# A minibinder on a strand edge of methyltransferase-like protein 5

The binder covered an exposed strand of methyltransferase-like protein 5 from Pteridaceae, together with a neighboring patch of nonpolar side chains rimmed by polar ones. The binder, a 70-residue miniprotein, laid its fourth strand along that edge and its helix across the patch.

Target sequence: MKLKQLEGIISQLVQFQNPKIELEQYSTGAHIASRMLYMADSSYDDISGKVVVDLGCGCGTLGVAASLLSADHVIGMDIDADALDLARENSLELEASIDLIQGNVASFRIEGVQVDTVVMNPPFGTRQKGADMMFLSSACQIANSTVYSLHKSSTREHVKRVALNNFGAKTADVLCQLRYNLSALYKFHKKQEVDIMVDLWRFTLQKAI

Starting binder: MKKEVSIEKEDDGKTVTFRVKSGKYVVTISVDRDEDVRIYLNGKFGDVLELFRLALKEVNSVIVELRNRR

In silico complex, binder last:
Amino acid sequence: MKLKQLEGIISQLVQFQNPKIELEQYSTGAHIASRMLYMADSSYDDISGKVVVDLGCGCGTLGVAASLLSADHVIGMDIDADALDLARENSLELEASIDLIQGNVASFRIEGVQVDTVVMNPPFGTRQKGADMMFLSSACQIANSTVYSLHKSSTREHVKRVALNNFGAKTADVLCQLRYNLSALYKFHKKQEVDIMVDLWRFTLQKAI
Amino acid sequence: MKKEVSIEKEDDGKTVTFRVKSGKYVVTISVDRDEDVRIYLNGKFGDVLELFRLALKEVNSVIVELRNRR
């Protein structure tokens, strides 16, 4: 599948109608999601044929992209049941296969099987202090091979230090910097265009066993 | 002839655990009232996928009750 083809399919996703500000429900746009997953697959061989977890999956954007790129199995997790209803509808509409679980990311564990890759667009920590690092910690516990994640560019040095020193990452690399639109989060509270700079990260864990 | 599937539920008032077995394969999903989820599978995901989906169905059937214990 070509990048433009993937982006075109992902653009059909139904997004949050009533995003929950306290959960920092940001829509992952088709442009970012397609490039993130396409790069993970084409440059690093981290998606096709792999077991992939979409952590904090929201309406399923990243998980759907992983399924369309021929991940062997995709598991999506989110605390919000309404988000998971959308993710299920989107997966059916786009002919993607995702197994969905409602639960708390901080304590989520899956054992006895290898999860190769975790992909996520975590909360940036603006509403719940430390939420971004809690997601990264959980991702590093779950993934056997790699984690792909979006984090504010302003936290770059902190993210690298904590991933390498505290969360067990072997490497931590910024793949690119992106302009991320947050205007949908503020749609009902104030009318302004909000763009921030985010880094797309690739974290490697221990070698596959 | 397919192996029979057994489903066991353990409920200690705090955590509900479903254990789904077929032959040598086991899937266990535990969930509590704080929505802490732990999953155990033995084997490759493709070998246990049907058992995993059955276990998910059982967990989803009790999710509202678990929230009411909070």
């Amino acid at each position: 599948m070509k990048l433009k083809q993937l982006e075109g399919i992902i653009s059909q996703l139904v997004q949050f109608q009533n995003p929950k500000i306290e959960l920092e429900q940001y829509s992952t746009g088709a442009h970012i999601a397609s490039r993130m997953l396409y790069m993970a697959d084409s440059s690093y061989d981290d998606i096709s044929g792999k077991v992939v977890v979409d952590l904090g999956c929201g309406c399923g954007t990243l998980g759907v992209a992983a399924s369309l790129l021929s991940a062997d199995h995709v598991i999506g997790m989110d605390i919000d049941a309404d988000a998971l209803d959308l993710a299920r509808e989107n997966s059916l509409e786009l002919e993607a296969s995702i197994d969905l679980i409602q639960g708390n990311v901080a304590s989520f564990r899956i054992e006895g099987v290898q999860v190769d890759t975790v992909v996520m667009n975590p909360p940036f920590g603006t509403r719940q202090k430390g939420a971004d690092m809690m997601f990264l910690s959980s991702a590093c516990q779950i993934a056997n091979s790699t984690v792909y994640s979006l984090h504010k560019s302003s936290t770059r040095e902190h993210v690298k230090r904590v991933a390498l020193n505290n969360f067990g990452a072997k490497t931590a690399d910024v793949l690119c910097q992106l302009r991320y639109n947050l205007s949908a989060l503020y749609k009902f509270h104030k009318k302004q265009e909000v763009d921030i700079m985010v880094d797309l990260w690739r974290f490697t864990l221990q070698k596959a066993i | 002839m397919k192996k029979e599937v057994s489903i066991e539920k353990e409920d200690d008032g705090k955590t509900v655990t479903f254990r789904v077995k077929s032959g040598k394969y086991v899937v266990t999903i535990s969930v509590d009232r704080d929505e802490d989820v732990r999953i155990y599978l033995n084997g490759k995901f493709g070998d246990v996928l049907e058992l995993f989906r059955l276990a998910l169905k059982e967990v989803n059937s009790v999710i509202v009750e678990l929230r009411n214990r909070r």

All structures and binding effects described here were computed, not measured. Each mutant was made from, and compared with, the best design up to that point, called the parent sequence. Replacements always refer to the binder.

## Arg38Asp

Modeling suggested that, upon Arg38Asp, the binder retained its affinity for the target. Arg38, on the binder's fourth strand, had rested against the like-charged target Arg109. Aspartate removed that pairing but hardly reached Arg109, so any electrostatic relief may have been offset by lost contact. The replacement was not kept.

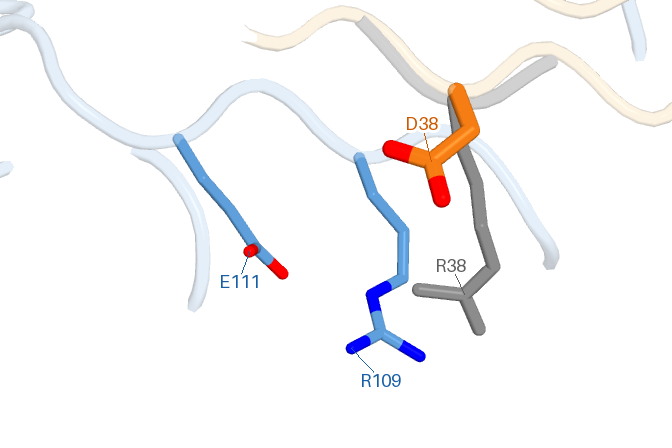
Arg38Asp near target Arg109 and Glu111, with the old side chain gray, the new one orange and target residues blue. Each close-up shows one of several predicted models, with close polar atoms joined by dashes; only those that persist from model to model count as bonds in the text.

## Glu35Val, Asn42Gln, Phe45Asn and Leu56Lys

The predicted affinity of this mutant fell far below that of the parent sequence, and it was discarded. It could not be placed reliably on the target, so its contacts were unknown. In the helix, Phe45 had covered target Val51, His73, Ile75 and Val113, while Leu56 had met Ile101. Making both polar plausibly hurt, but no single replacement could be blamed.

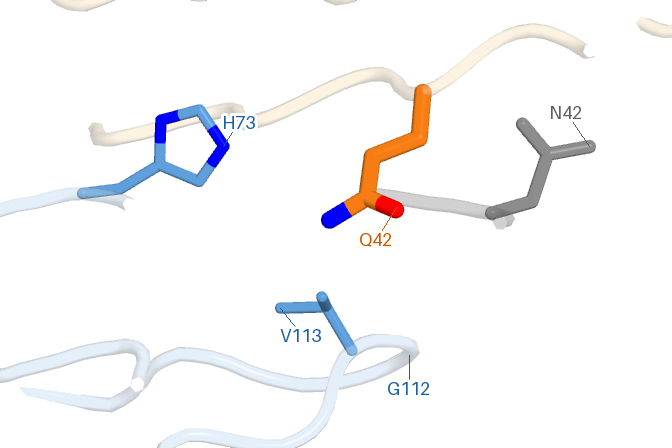
Asn42Gln near target His73, Gly112 and Val113, with the mutant laid onto the earlier pose.

## Phe45Thr

Once Phe45Thr was introduced, the modeled interaction weakened sharply. Threonine made no stable contact with the target, and the binder adopted a different pose. A short, partly polar side chain probably could not fill the patch that the phenyl ring had covered. Phe45 stayed.

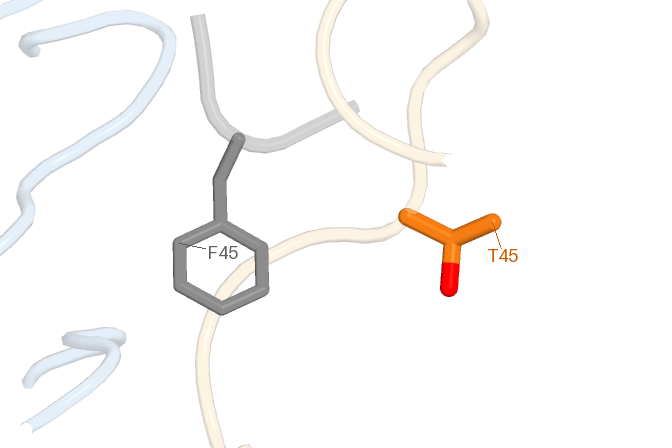
Phe45Thr, with the old binder laid onto the new pose and no target residue close enough to draw.

## Glu35Leu

The predicted interaction benefited greatly from Glu35Leu. At the start of the binder's fourth strand, glutamate had lain against target Ile79 and Gly103. Leucine lay against Gln102 and Gly103 instead, keeping the backbone hydrogen bond to Asn104, while binder Val37 lost contact with Met77. Leucine may have spared the cost of stripping water from a charge with no partner. This mutant became the parent sequence.

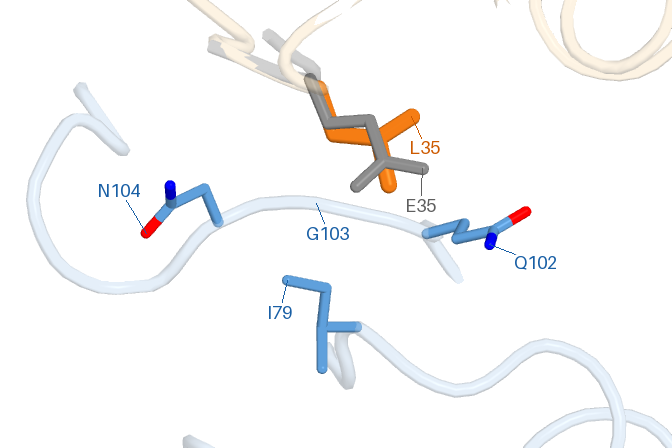
Glu35Leu among target Ile79, Gln102, Gly103 and Asn104.

## Leu41Gly, Phe45Met, Leu49Arg and Arg70Lys

Carrying these replacements, the binder was improved in predicted binding. In the helix, Leu49 had simply touched target His73. Arginine kept that contact, hydrogen-bonded to His73 and the Asp72 backbone, and formed a salt bridge with Asp72. Met45 still covered target Val51, His73 and Val113, though no longer Ile75 or Ile110. Gly41 gave up leucine's contacts with target Ile110 and Val113 but kept the backbone bond to Glu111. Position 70 had no lasting contact either way.

Arg49 offered a plausible explanation, but it was never tested alone. All four replacements entered the parent sequence.

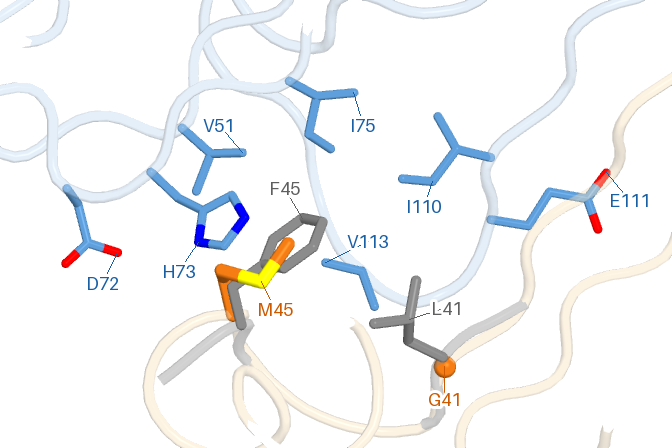
Phe45Met and Leu41Gly near target Val51, His73, Ile75, Ile110, Glu111 and Val113.

## Val48Ile

Modeling indicated that affinity held steady upon Val48Ile. The larger helix residue settled against target Val113, which valine had only grazed, but binder Met45 lost its own contact there. One nonpolar contact apparently substituted for another, and the parent sequence stood.

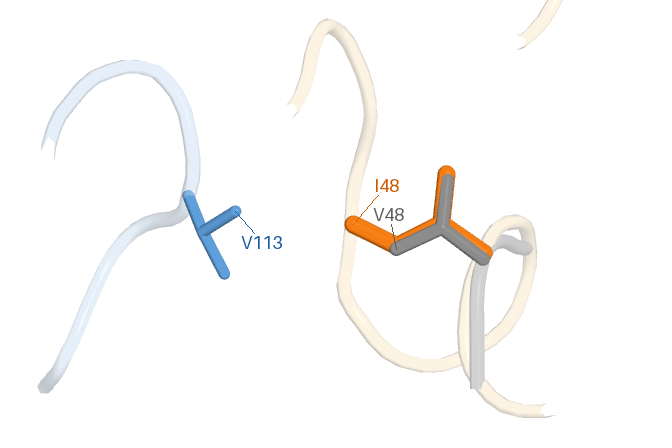
Val48Ile beside target Val113.

## Gly43Lys

With Gly43Lys, predicted affinity showed no real departure from the parent sequence. Both residues merely skimmed target Gly112 and Val113 from a binder loop. Binder Met45 gained a backbone hydrogen bond to Val113 without evident benefit, and lysine was not adopted.

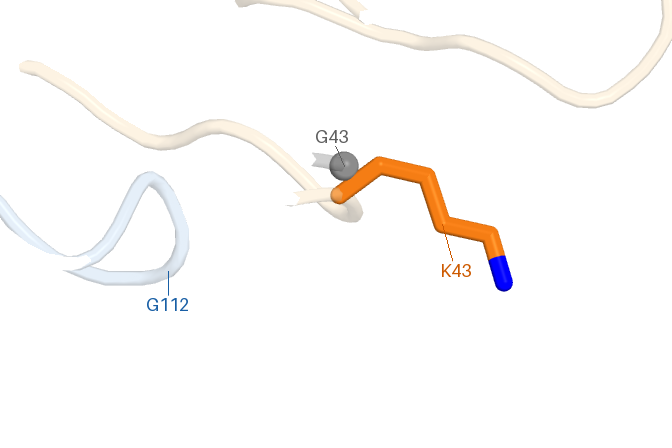
Gly43Lys beside target Gly112.

## Leu56Asn

Once Leu56Asn was introduced, the computed interaction persisted essentially unaltered. Leucine had leaned from the helix onto target Asp99 and Ile101. Asparagine instead hydrogen-bonded to the Leu100 backbone, while binder Phe52 picked up Ile101. These gains may have balanced the loss. Leu56 remained.

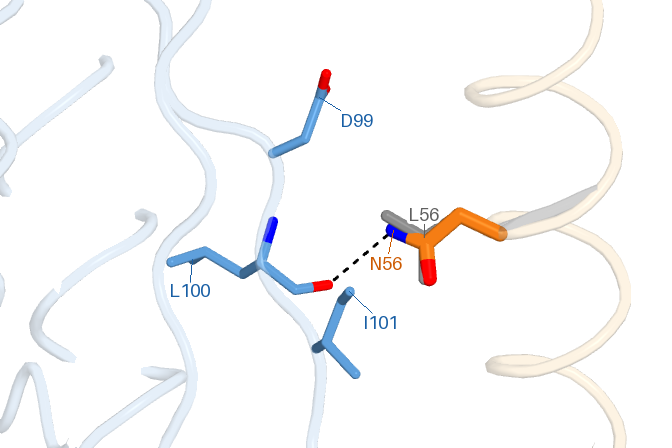
Leu56Asn near target Asp99, Leu100 and Ile101.

## Phe52Ile

The modeled interaction suffered with Phe52Ile. The helix phenylalanine had spanned target His73, Ile75 and Asp99, whereas isoleucine met only Val113. Binder Arg49 and Arg53 also lost hydrogen bonds to the Asp72 backbone and Ser97, respectively, and new contacts elsewhere did not compensate. The broad ring seemed to seat the helix better, and it was retained.

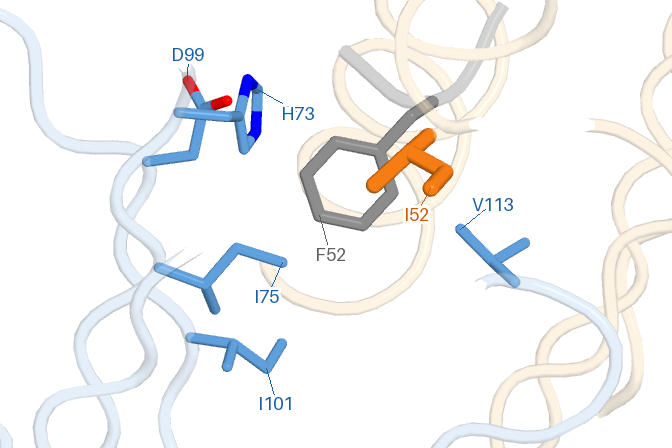
Phe52Ile among target His73, Ile75, Asp99, Ile101 and Val113.

## Asp36Asn

Carrying Asp36Asn, the binder was about unchanged in predicted binding. Like aspartate, asparagine touched and hydrogen-bonded to target Ser107, suggesting that this strand position did not need a charge. Binder Gly41 gained a backbone bond to Val113, but the mutant was not carried forward.

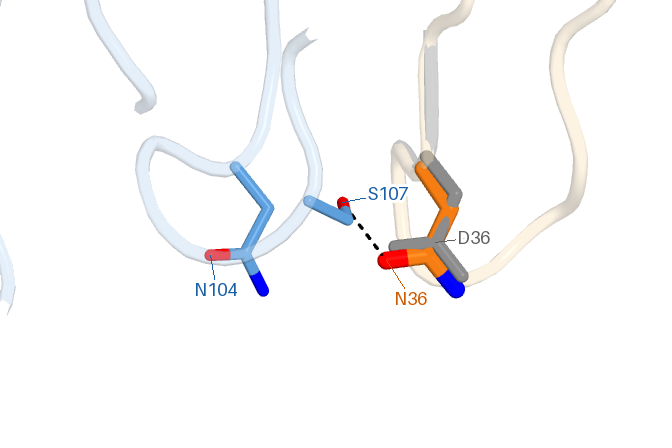
Asp36Asn near target Asn104 and Ser107.

## Asp36Ser, Tyr40Lys, Gly41Ala and Gly43Lys

Modeling suggested that this mutant retained the affinity of the parent sequence. Ser36 made less contact with target Ser107 but preserved the hydrogen bond. Lys40 lay against target Glu111 as tyrosine had, with no salt bridge, and Ala41 kept the backbone bond to it. Lys43 stayed peripheral. The strand pairing appeared indifferent to these side chains, and none was kept.

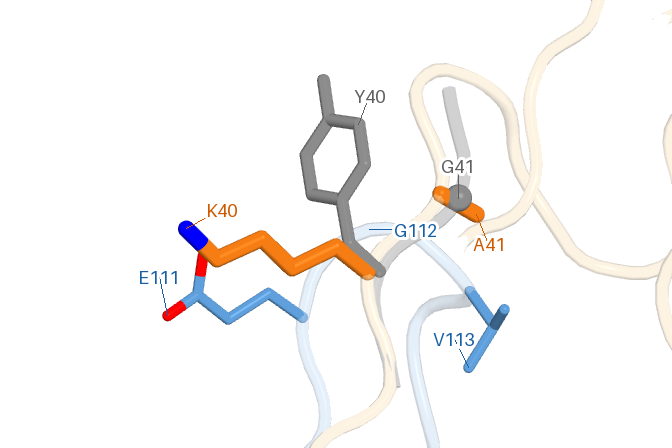
Gly41Ala and Tyr40Lys near target Glu111, Gly112 and Val113.

## Arg53Tyr

For Arg53Tyr, the prediction was a decline in affinity. From the helix, arginine had formed a salt bridge with target Asp99 and a hydrogen bond to Ser97. Tyrosine only brushed Asp99, and binder Phe52 slipped off His73 and Asp99. A long, positive side chain probably suited this acidic rim better, and Arg53 stayed.

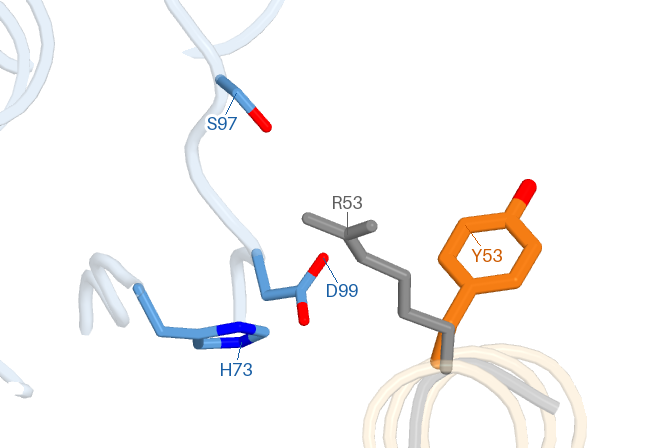
Arg53Tyr near target His73, Ser97 and Asp99.

## Asp34Tyr, Val37Trp, Arg38Gln and Gly46Ala

Once these replacements were introduced, the predicted interaction remained much the same. Trp37 kept valine's contacts with target Ile101, Phe108 and Arg109 and also reached Gln102, hydrogen-bonding to its backbone. However, Gln38 largely withdrew from Arg109, and binder Leu56 lost Ile101. Positions 34 and 46 stayed marginal. Gains and losses may have canceled, and the parent sequence stood.

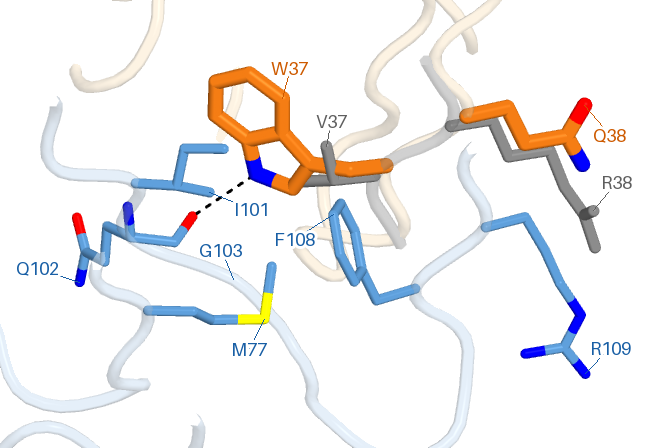
Val37Trp and Arg38Gln near target Ile101, Gln102, Phe108 and Arg109.

## Gly41Leu

The computed interaction was essentially unaffected by Gly41Leu. Restoring the original strand leucine added side-chain contact and a backbone bond with target Val113, while the bond to Glu111 persisted. The contacts did not explain the lack of gain, but the result suggested that glycine had contributed little to the earlier improvement. Gly41 remained.

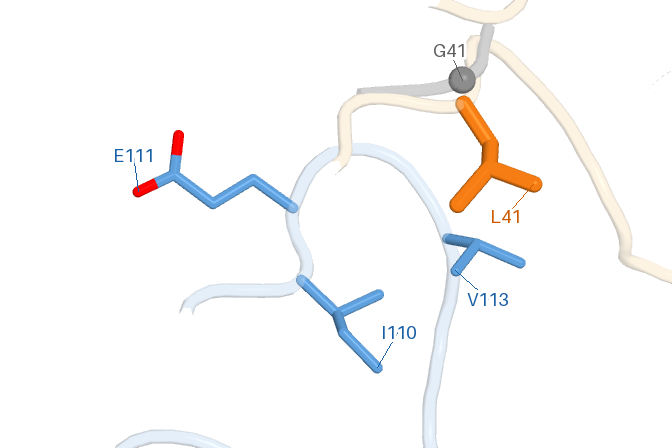
Gly41Leu near target Ile110, Glu111 and Val113.

## Asp34Ser, Met45Leu, Gly46Ala and Leu56Tyr

Carrying these replacements, the binder was impaired in predicted binding. Leu45 kept target Val51 and His73 but lost Val113. Tyr56 extended onto target Ile75, while binder Phe52 left Ile75 and His73, and Arg49 lost its hydrogen bond to His73. Positions 34 and 46 made little or no contact. Rearranged helix packing was a likely cause, and the mutant was dropped.

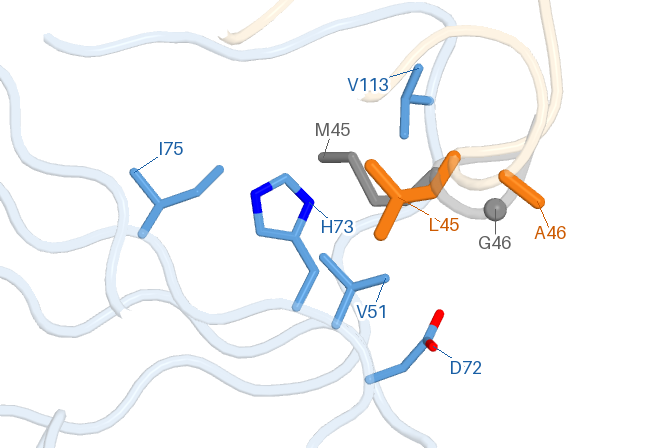
Met45Leu and Gly46Ala near target Val51, Asp72, His73, Ile75 and Val113.

## Tyr40Lys, Gly43Lys, Met45Leu and Asn60Lys

Modeling suggested that this mutant lost affinity, and it was set aside. Leu45 met target Val51 and Val113 but not His73, and binder Arg49 again lost its hydrogen bond to His73. The lysines left their positions' contacts much as before. Because Lys40 and Lys43 had been tolerated earlier, suspicion fell on Met45Leu, shared with the previous mutant but never isolated. Branched leucine may have fitted less well than flexible methionine.

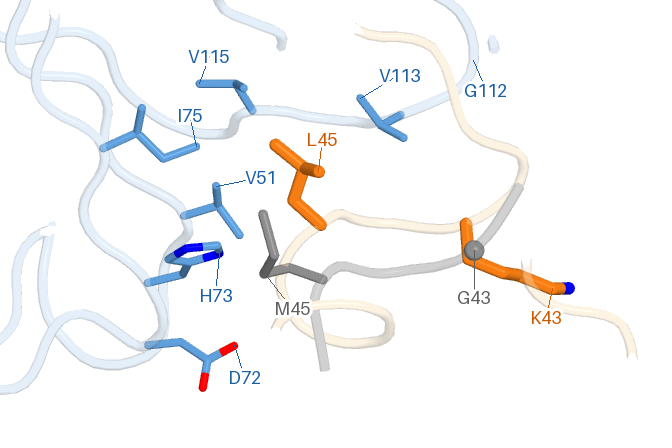
Met45Leu and Gly43Lys near target Val51, His73, Gly112 and Val113.

## The final design

The best design carried Glu35Leu, Leu41Gly, Phe45Met, Leu49Arg and Arg70Lys. Its interface was modeled with confidence, and its predicted binding was far better than that of the starting binder.

Final sequence: MKKEVSIEKEDDGKTVTFRVKSGKYVVTISVDRDLDVRIYGNGKMGDVRELFRLALKEVNSVIVELRNRK

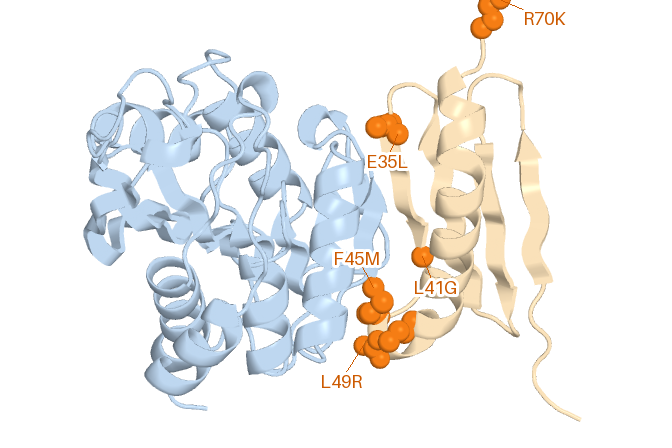
The final complex, with the target pale blue, the binder pale orange and side chains that differ from the start as orange spheres.

## What this target wants from a binder

The predictions favored a binder strand paired through its backbone with target Asn104, Arg109 and Glu111. Leucine in place of glutamate at binder position 35 gave the clearest gain. Nonpolar residues at 37 and 39 covered target Phe108 and its neighbors, although 39 was never varied. Position 36 accepted several small hydrogen-bonding residues, and 38, 40, 41 and 43 were permissive.

On the binder's helix, the predictions favored methionine or phenylalanine at 45, over target Val51, His73 and Val113, and phenylalanine at 52, over Ile75. At the acidic rim, they favored Arg53 against target Asp99 and, less certainly, Arg49 against Asp72. They argued against a small polar residue at 45, and possibly leucine there, and against trading Phe52 for isoleucine or Arg53 for tyrosine. Extra contacts at the margins were not, by themselves, enough to raise predicted affinity.